# Varying a minibinder against an N-acetyltransferase domain-containing protein

The target is an N-acetyltransferase domain-containing protein, or possibly one domain of it: MRDLRNYKVEAPGPVTLRGRFVTLEPYEAGRHLEPLWEGLGGMGVNQLTRYFPNDDFAGIDDFGAWLEKARTQSNFVTLVFRDNISGRIVGMASYMRPDPKNGVVEVGSVAHGPDVQRSPLTTEAHYLMARHVFEDLGYRRYEWKCHNENEASKRSAVRYGFTFEGVFRQHVISKGANRDTAWFSMIDSEWPVLKQALEAWLAPANFEPDGSQKRRLEDIRSELSQGAAA

The starting minibinder is: SDDDDDFGYLYSLLSDEDARLARAFMRRLYELYQSGEITADEYLIINYMFFIEGKRAAASGGAGAFFSIDNDDDIEAFLDRLR

Structure prediction before any mutation:
Amino acid sequence: MRDLRNYKVEAPGPVTLRGRFVTLEPYEAGRHLEPLWEGLGGMGVNQLTRYFPNDDFAGIDDFGAWLEKARTQSNFVTLVFRDNISGRIVGMASYMRPDPKNGVVEVGSVAHGPDVQRSPLTTEAHYLMARHVFEDLGYRRYEWKCHNENEASKRSAVRYGFTFEGVFRQHVISKGANRDTAWFSMIDSEWPVLKQALEAWLAPANFEPDGSQKRRLEDIRSELSQGAAA
Amino acid sequence: SDDDDDFGYLYSLLSDEDARLARAFMRRLYELYQSGEITADEYLIINYMFFIEGKRAAASGGAGAFFSIDNDDDIEAFLDRLR
């Protein structure tokens, strides 16, 4: 059993994370509000955030106020996804509710704009965020939580390698209604295998001439986990 | 239905004709990658650019001429355009 008496980590802060397809940048209202609103599809952002606890945004100013409130009142560290080719902002995700004493942090407020939905860019973005948490910050546990009715988010969590832990019944009130919350996590002992799977999936060798994947991320991970467990 | 976040999703958005032309272009580009004439990173980035441009073309009604690249001179012109 690992001795954790002297364990300590820093809370996530503003950070730039560079990948092949995407660079993740700390959200800055003066630079990013308008490009992020546009990249998420303007008013179409309300479809992307339909399972978020906040009410629909009336417009860009309402969206900007929400991001600022998240930063100042809820201590979110929001990263915007910059497409390395176009330079456009195409998505966002936040580090949320850090518990540095226990080495726990959540990723949430995930929104992928229409240009990057169903593309490898979003997989790379989430790989970079997890890598930073485990390798740069030394965290023990990385959480993904979503409205229990959000099946797309649950599929993403499982695909990225989060383990389902359960449903908190009547966890919160969201948009005036009950929200059961599905809880998922990665832990530090799993990260080496999860990292290897993500990197193998993102590698050029994993793509056919037409760009389709040769092996599914879950299949790569399952094979590596069977080897590790043996 | 499946978690197909790969570049292959593009072809589900294209007409059959545009899909055939796009696959021919990417097959030729893959051969250049295999021969070492372009790097693995270049090959993967071009896949991503093709994905984005193809999605936009499909949304606007498609432009078959964009996917008519089928020889080395046309591929070199495309690579030069990326610069």

Every verdict on binding comes from a prediction of the interface, so structures and outcomes alike are computed, not measured.

## 1. Y9E/L44I

The binder's Tyr9 in helix 1 becomes glutamate, and its Leu44 in helix 3 becomes isoleucine. The pair ranks worse than the starting design, which remains the baseline, the best design so far. Neither version has a reliable placement on the target, so contacts cannot explain the drop or assign it to one change.

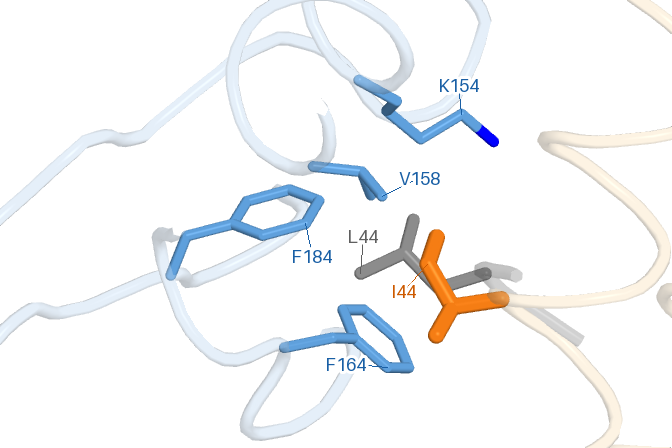
L44I, with the old binder laid onto the new pose, shows the old side chain in gray, the new in orange, and target Lys154, Val158, Phe164 and Phe184 in blue. Each close-up shows one of several predicted models, with close polar atoms joined by dashes; only those that persist from model to model count as bonds in the text.

## 2. R23L/K55I

Replacing the binder's Arg23 in helix 2 with leucine and Lys55 in helix 3 with isoleucine is predicted to impair binding. Both changes trade a positive charge for a hydrophobic group. Polar interactions may be lost, but the docking is too uncertain to identify any.

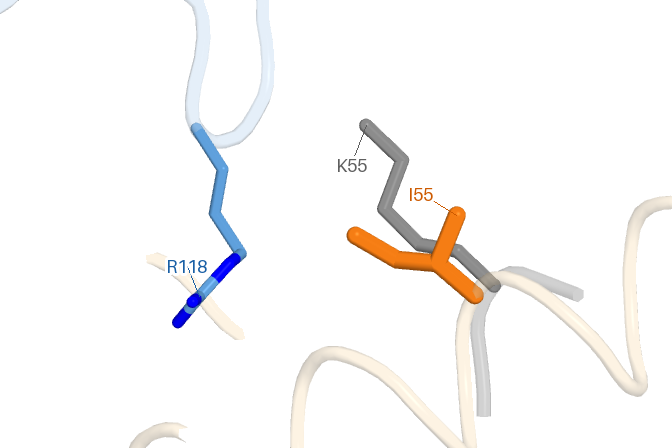
K55I is shown with target Arg118, the old binder laid onto the new pose.

## 3. L44V

Shortening the binder's Leu44 to valine also ranks worse. Valine is still hydrophobic, but it branches closer to the backbone and is less comfortable in a helix. Either reach or helix stability could matter, though there is no dependable pose to check.

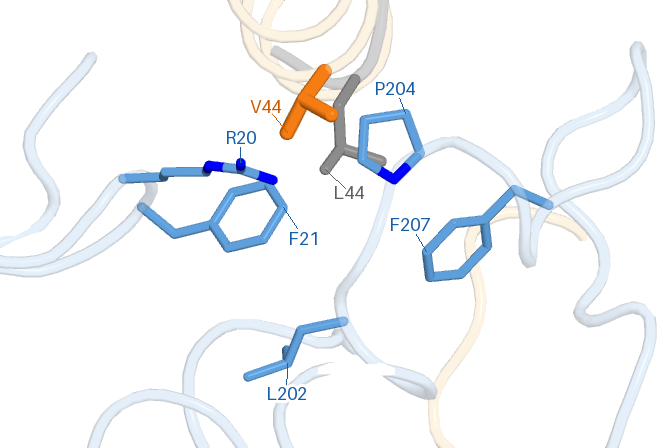
L44V is shown with target Arg20, Phe21, Leu202, Pro204 and Phe207.

## 4. Y48K

Lysine in place of Tyr48, in the binder's helix 3, is predicted to impair binding. A broad aromatic ring gives way to a flexible, charged chain. The ring may offer useful packing surface, although neither design docks clearly enough to confirm it.

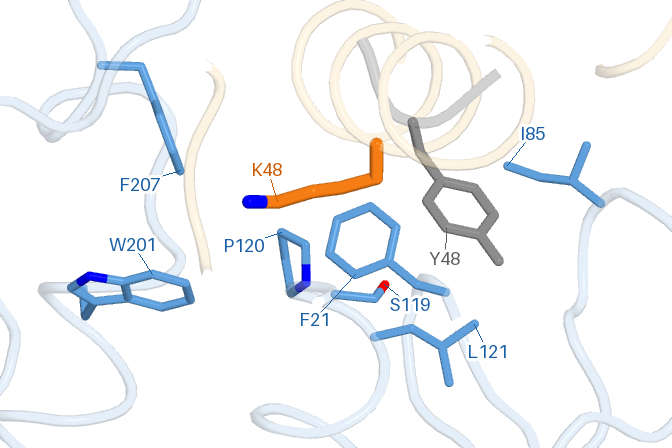
Y48K appears with target residues including Phe21, Ile85, Ser119, Pro120 and Leu121.

## 5. Y9W

With tryptophan at binder position 9, the design ranks worse. The placement remains unresolved, but the result suggests that being aromatic is not enough here. Tyrosine's smaller ring or its hydroxyl may count.

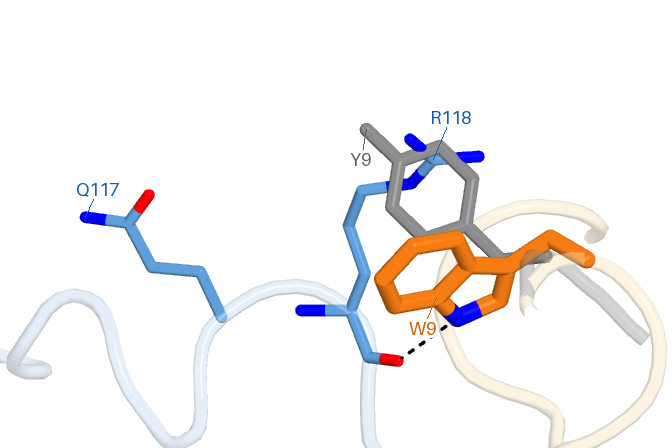
Y9W is shown with target Gln117 and Arg118.

## 6. D5L/D6V

Asp5, in the binder's opening loop, becomes leucine, and Asp6, at the start of helix 1, becomes valine. Together they are predicted to impair binding. The acidic N-terminus loses some negative charge, but without a trustworthy pose the cause stays open.

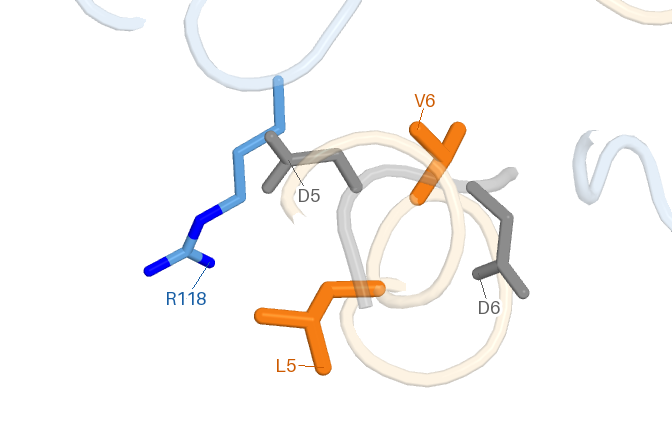
D5L/D6V is shown with target Arg118, the old binder laid onto the new pose.

## 7. L44E

Glutamate at binder position 44 ranks worse than leucine, leaving the starting design as the baseline. Again there are no reliable contacts to compare. Taken with the valine result, this suggests a preference for a hydrophobic side chain of leucine's shape.

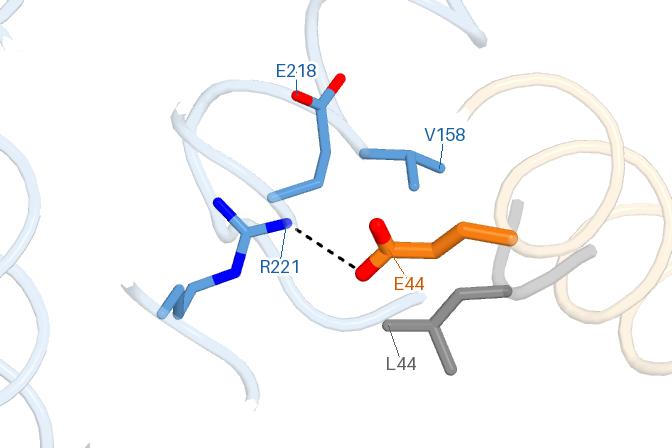
L44E is shown with target Val158, Glu218 and Arg221, the old binder laid onto the new pose.

## 8. F7M

Changing Phe7 to methionine in the binder's helix 1 is predicted to improve binding greatly. The binder now takes a well-defined position, with Met7 resting against target Gly211. Glycine leaves its backbone exposed, and flexible methionine may fit against it where a rigid ring cannot. F7M enters the baseline.

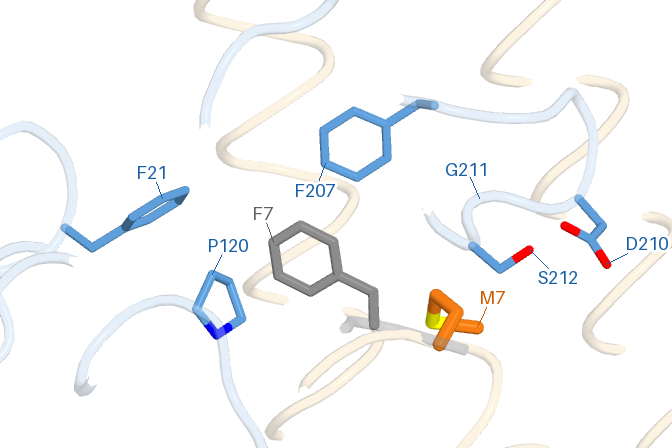
F7M appears with target residues including Asp210, Gly211 and Ser212.

## 9. M26Y

Tyrosine in place of Met26, in the binder's helix 2, ranks far worse. Both side chains touch target Asp210 and Gly211, and the losses appear elsewhere. Binder Asp3 and Asp5 lose their respective salt bridges to target Arg216 and Arg118, and binder Asp6 leaves target Ser212. The bulkier ring may shift the binder enough to disturb its N-terminus, and Met26 stays.

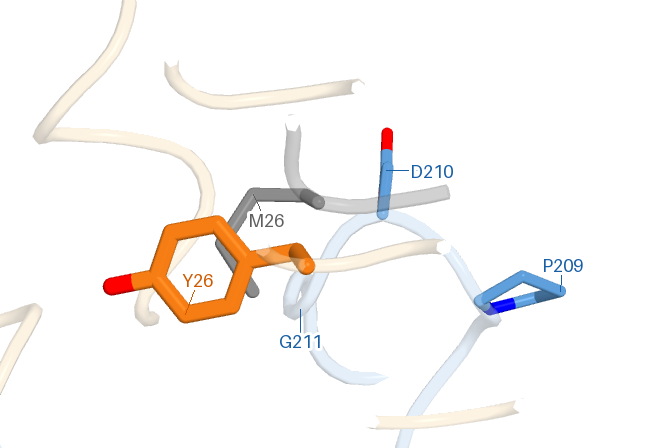
M26Y is shown with target Pro209, Asp210 and Gly211.

## 10. Y9D

Swapping the binder's Tyr9 for aspartate is predicted to impair binding severely. In the baseline, Tyr9 lies against target Arg118, whereas the variant no longer docks convincingly. An acid might seem a natural partner for arginine, but a short aspartate probably cannot replace the flat surface of tyrosine's ring.

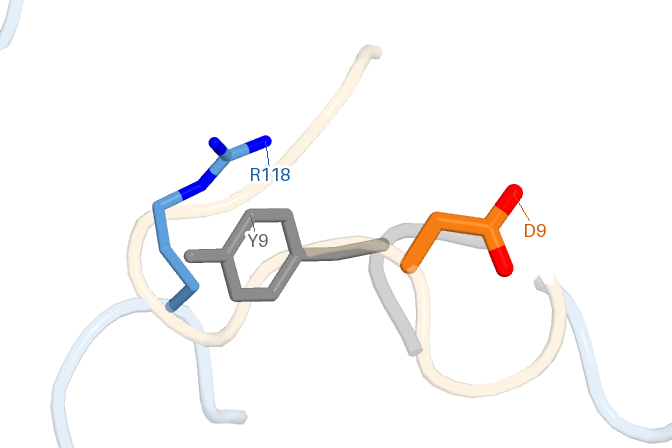
Y9D is shown with target Arg118, the variant laid onto the earlier design's pose.

## 11. I45K

The design ranks better when Ile45, in the binder's helix 3, becomes lysine. Lys45 keeps the contact with target Ile85 and also reaches target Arg20. Since lysine and arginine are both positive, any local benefit probably comes from packing by the longer chain.

The N-terminus also rearranges. Binder Asp4 meets target Arg159 and binder Asp6 hydrogen-bonds to target Gln213, while the salt bridges from binder Asp3 and Asp5 disappear. I45K joins F7M in the baseline.

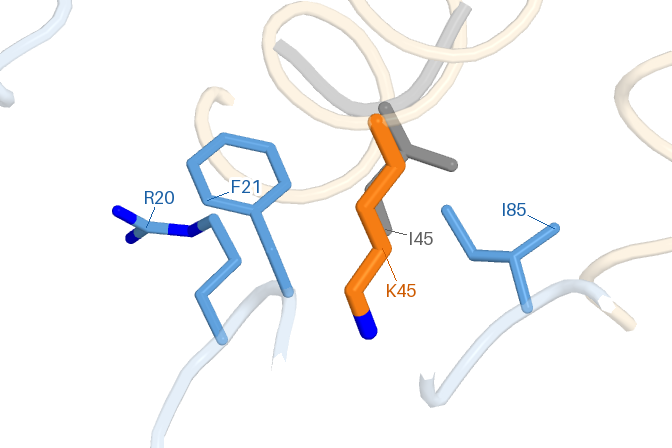
I45K is shown with target Arg20, Phe21 and Ile85.

## 12. M7S/M49F

Serine replaces the binder's Met7, and phenylalanine replaces its Met49 in helix 3. This combination ranks far worse. In the baseline, Met7 touches target Gly211 and Ser212, and Met49 touches target Ile85, but the variant has no reliable placement. Serine may be too small or phenylalanine too bulky, and the trial cannot separate the two.

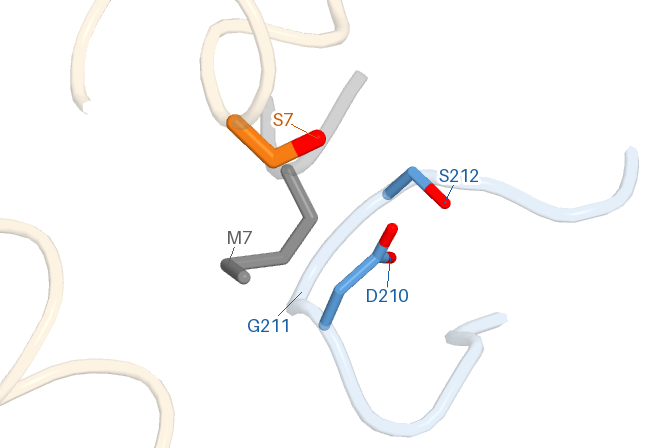
M7S is shown with target Asp210, Gly211 and Ser212.

## 13. Y11I

Isoleucine in place of Tyr11, in the binder's helix 1, is predicted to impair binding. Tyr11 leans on target Asp210 and hydrogen-bonds to its backbone. Ile11 makes no lasting contact, presumably because it is shorter and lacks a hydroxyl. Binder Asp6 also loses its hydrogen bonds to target Gln213, and binder Met7 parts from target Ser212.

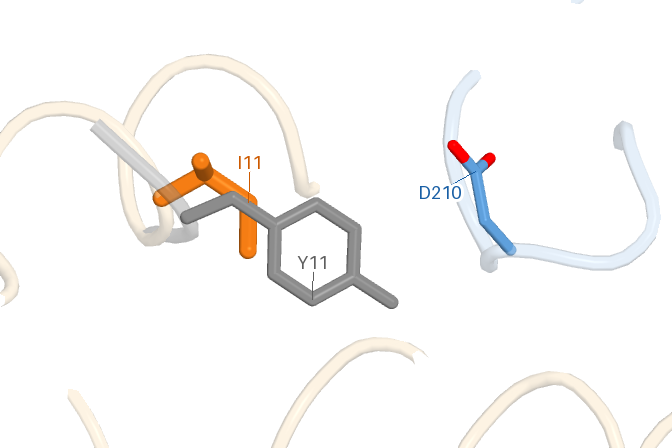
Y11I is shown with target Asp210.

## 14. D6P/D74L

The binder's Asp6 becomes proline and its Asp74, in helix 5, becomes leucine, and the result ranks better. Position 6 exchanges hydrogen bonds to target Gln213 for packing against target Ser119, Pro120 and Trp201. Binder Asp4 gains a backbone hydrogen bond to target Trp201, while binder Asp5 meets target Ser212 and bonds to the Gln213 backbone. Binder Met7, Tyr11 and Tyr30 each give up some packing.

Proline often suits the start of a helix, and its ring offers nonpolar surface to the target's rings. Position 74 makes no persistent contact either way, so D6P is the likelier contributor, though it is not tested alone. Both changes enter the baseline.

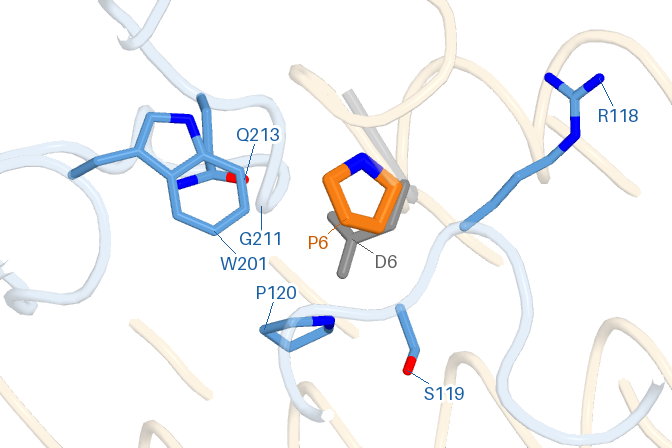
D6P appears with target residues including Ser119, Pro120, Trp201 and Gln213.

## 15. G62Q

Glutamine in place of Gly62, in the binder's helix 4, leaves predicted binding about the same. Neither residue consistently touches the target, which probably explains the indifference. The baseline keeps glycine.

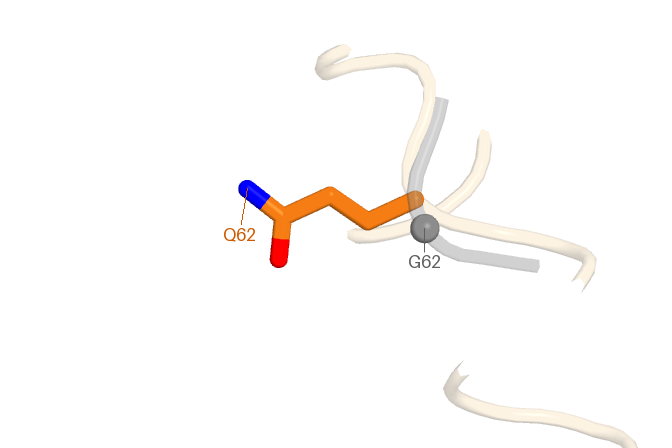
G62Q is shown with no target residue close enough to draw.

## 16. Y30W

Enlarging Tyr30 to tryptophan in the binder's helix 2 ranks about level with the baseline. Trp30 keeps the contact with target Pro209 and adds target Phe207. Binder Asp4 gains a hydrogen bond to target Trp201, and binder Asn47 gains one to the backbone of target Gly211. However, binder Pro6 loses target Trp201, and binder Arg27 loses its packing and backbone hydrogen bond with target Pro209. Gains and losses appear to cancel, and Tyr30 stays.

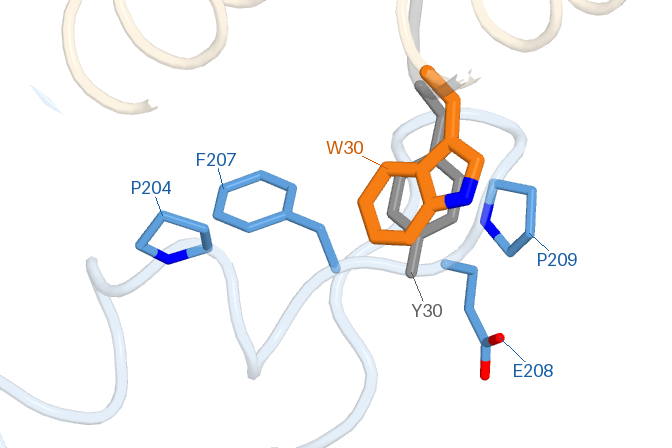
Y30W is shown with target Pro204, Phe207, Glu208 and Pro209.

## What this target wants from a binder

The best design comes from trial 14, carries D6P/F7M/I45K/D74L and ranks far better than the start, with a confidently predicted interface: SDDDDPMGYLYSLLSDEDARLARAFMRRLYELYQSGEITADEYLKINYMFFIEGKRAAASGGAGAFFSIDNDDLIEAFLDRLR

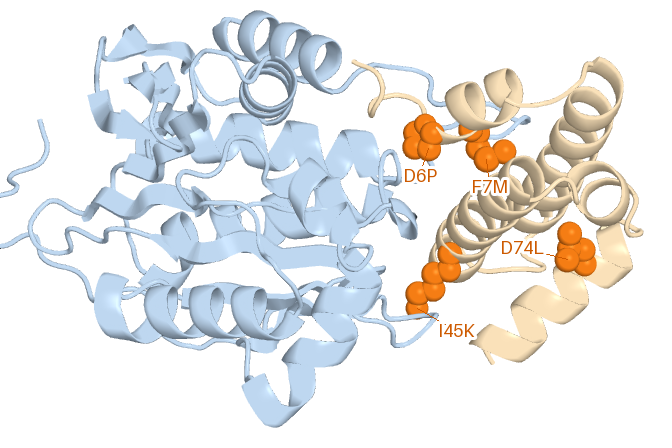
The final complex shows the target in pale blue and the binder in pale orange, with side chains that differ from the start as orange spheres.

The predictions favor a close fit around the target loop from Pro209 to Gly211. Flexible methionines at binder positions 7 and 26 lie against it, and Tyr11 hydrogen-bonds to its backbone. Binder Arg23 adds a salt bridge to target Asp210.

Helix 3 covers the neighboring surface, where the predictions favor leucine at 44, against target Arg20, Pro204 and Phe207, and a long lysine at 45. Binder Tyr48 sits among target Phe21, Ile85, Pro120 and Leu121 and hydrogen-bonds to target Asp83, using both ring and hydroxyl. Binder Lys55 bonds to the target backbone at Pro114, Asp115 and Gln117.

Near the binder's N-terminus, the favored design sets Tyr9 against target Arg118, Pro6 against target Pro120 and Trp201, and aspartates opposite target Arg118, Arg159 and Arg216. Support for Pro6, Arg23, Lys55 and the acidic loop is less direct, resting on modelled contacts and paired changes.

The predictions disfavor phenylalanine at binder position 7, tyrosine at 26, a shorter or acidic side chain at 44, and every tested replacement of the tyrosines at 9, 11 and 48.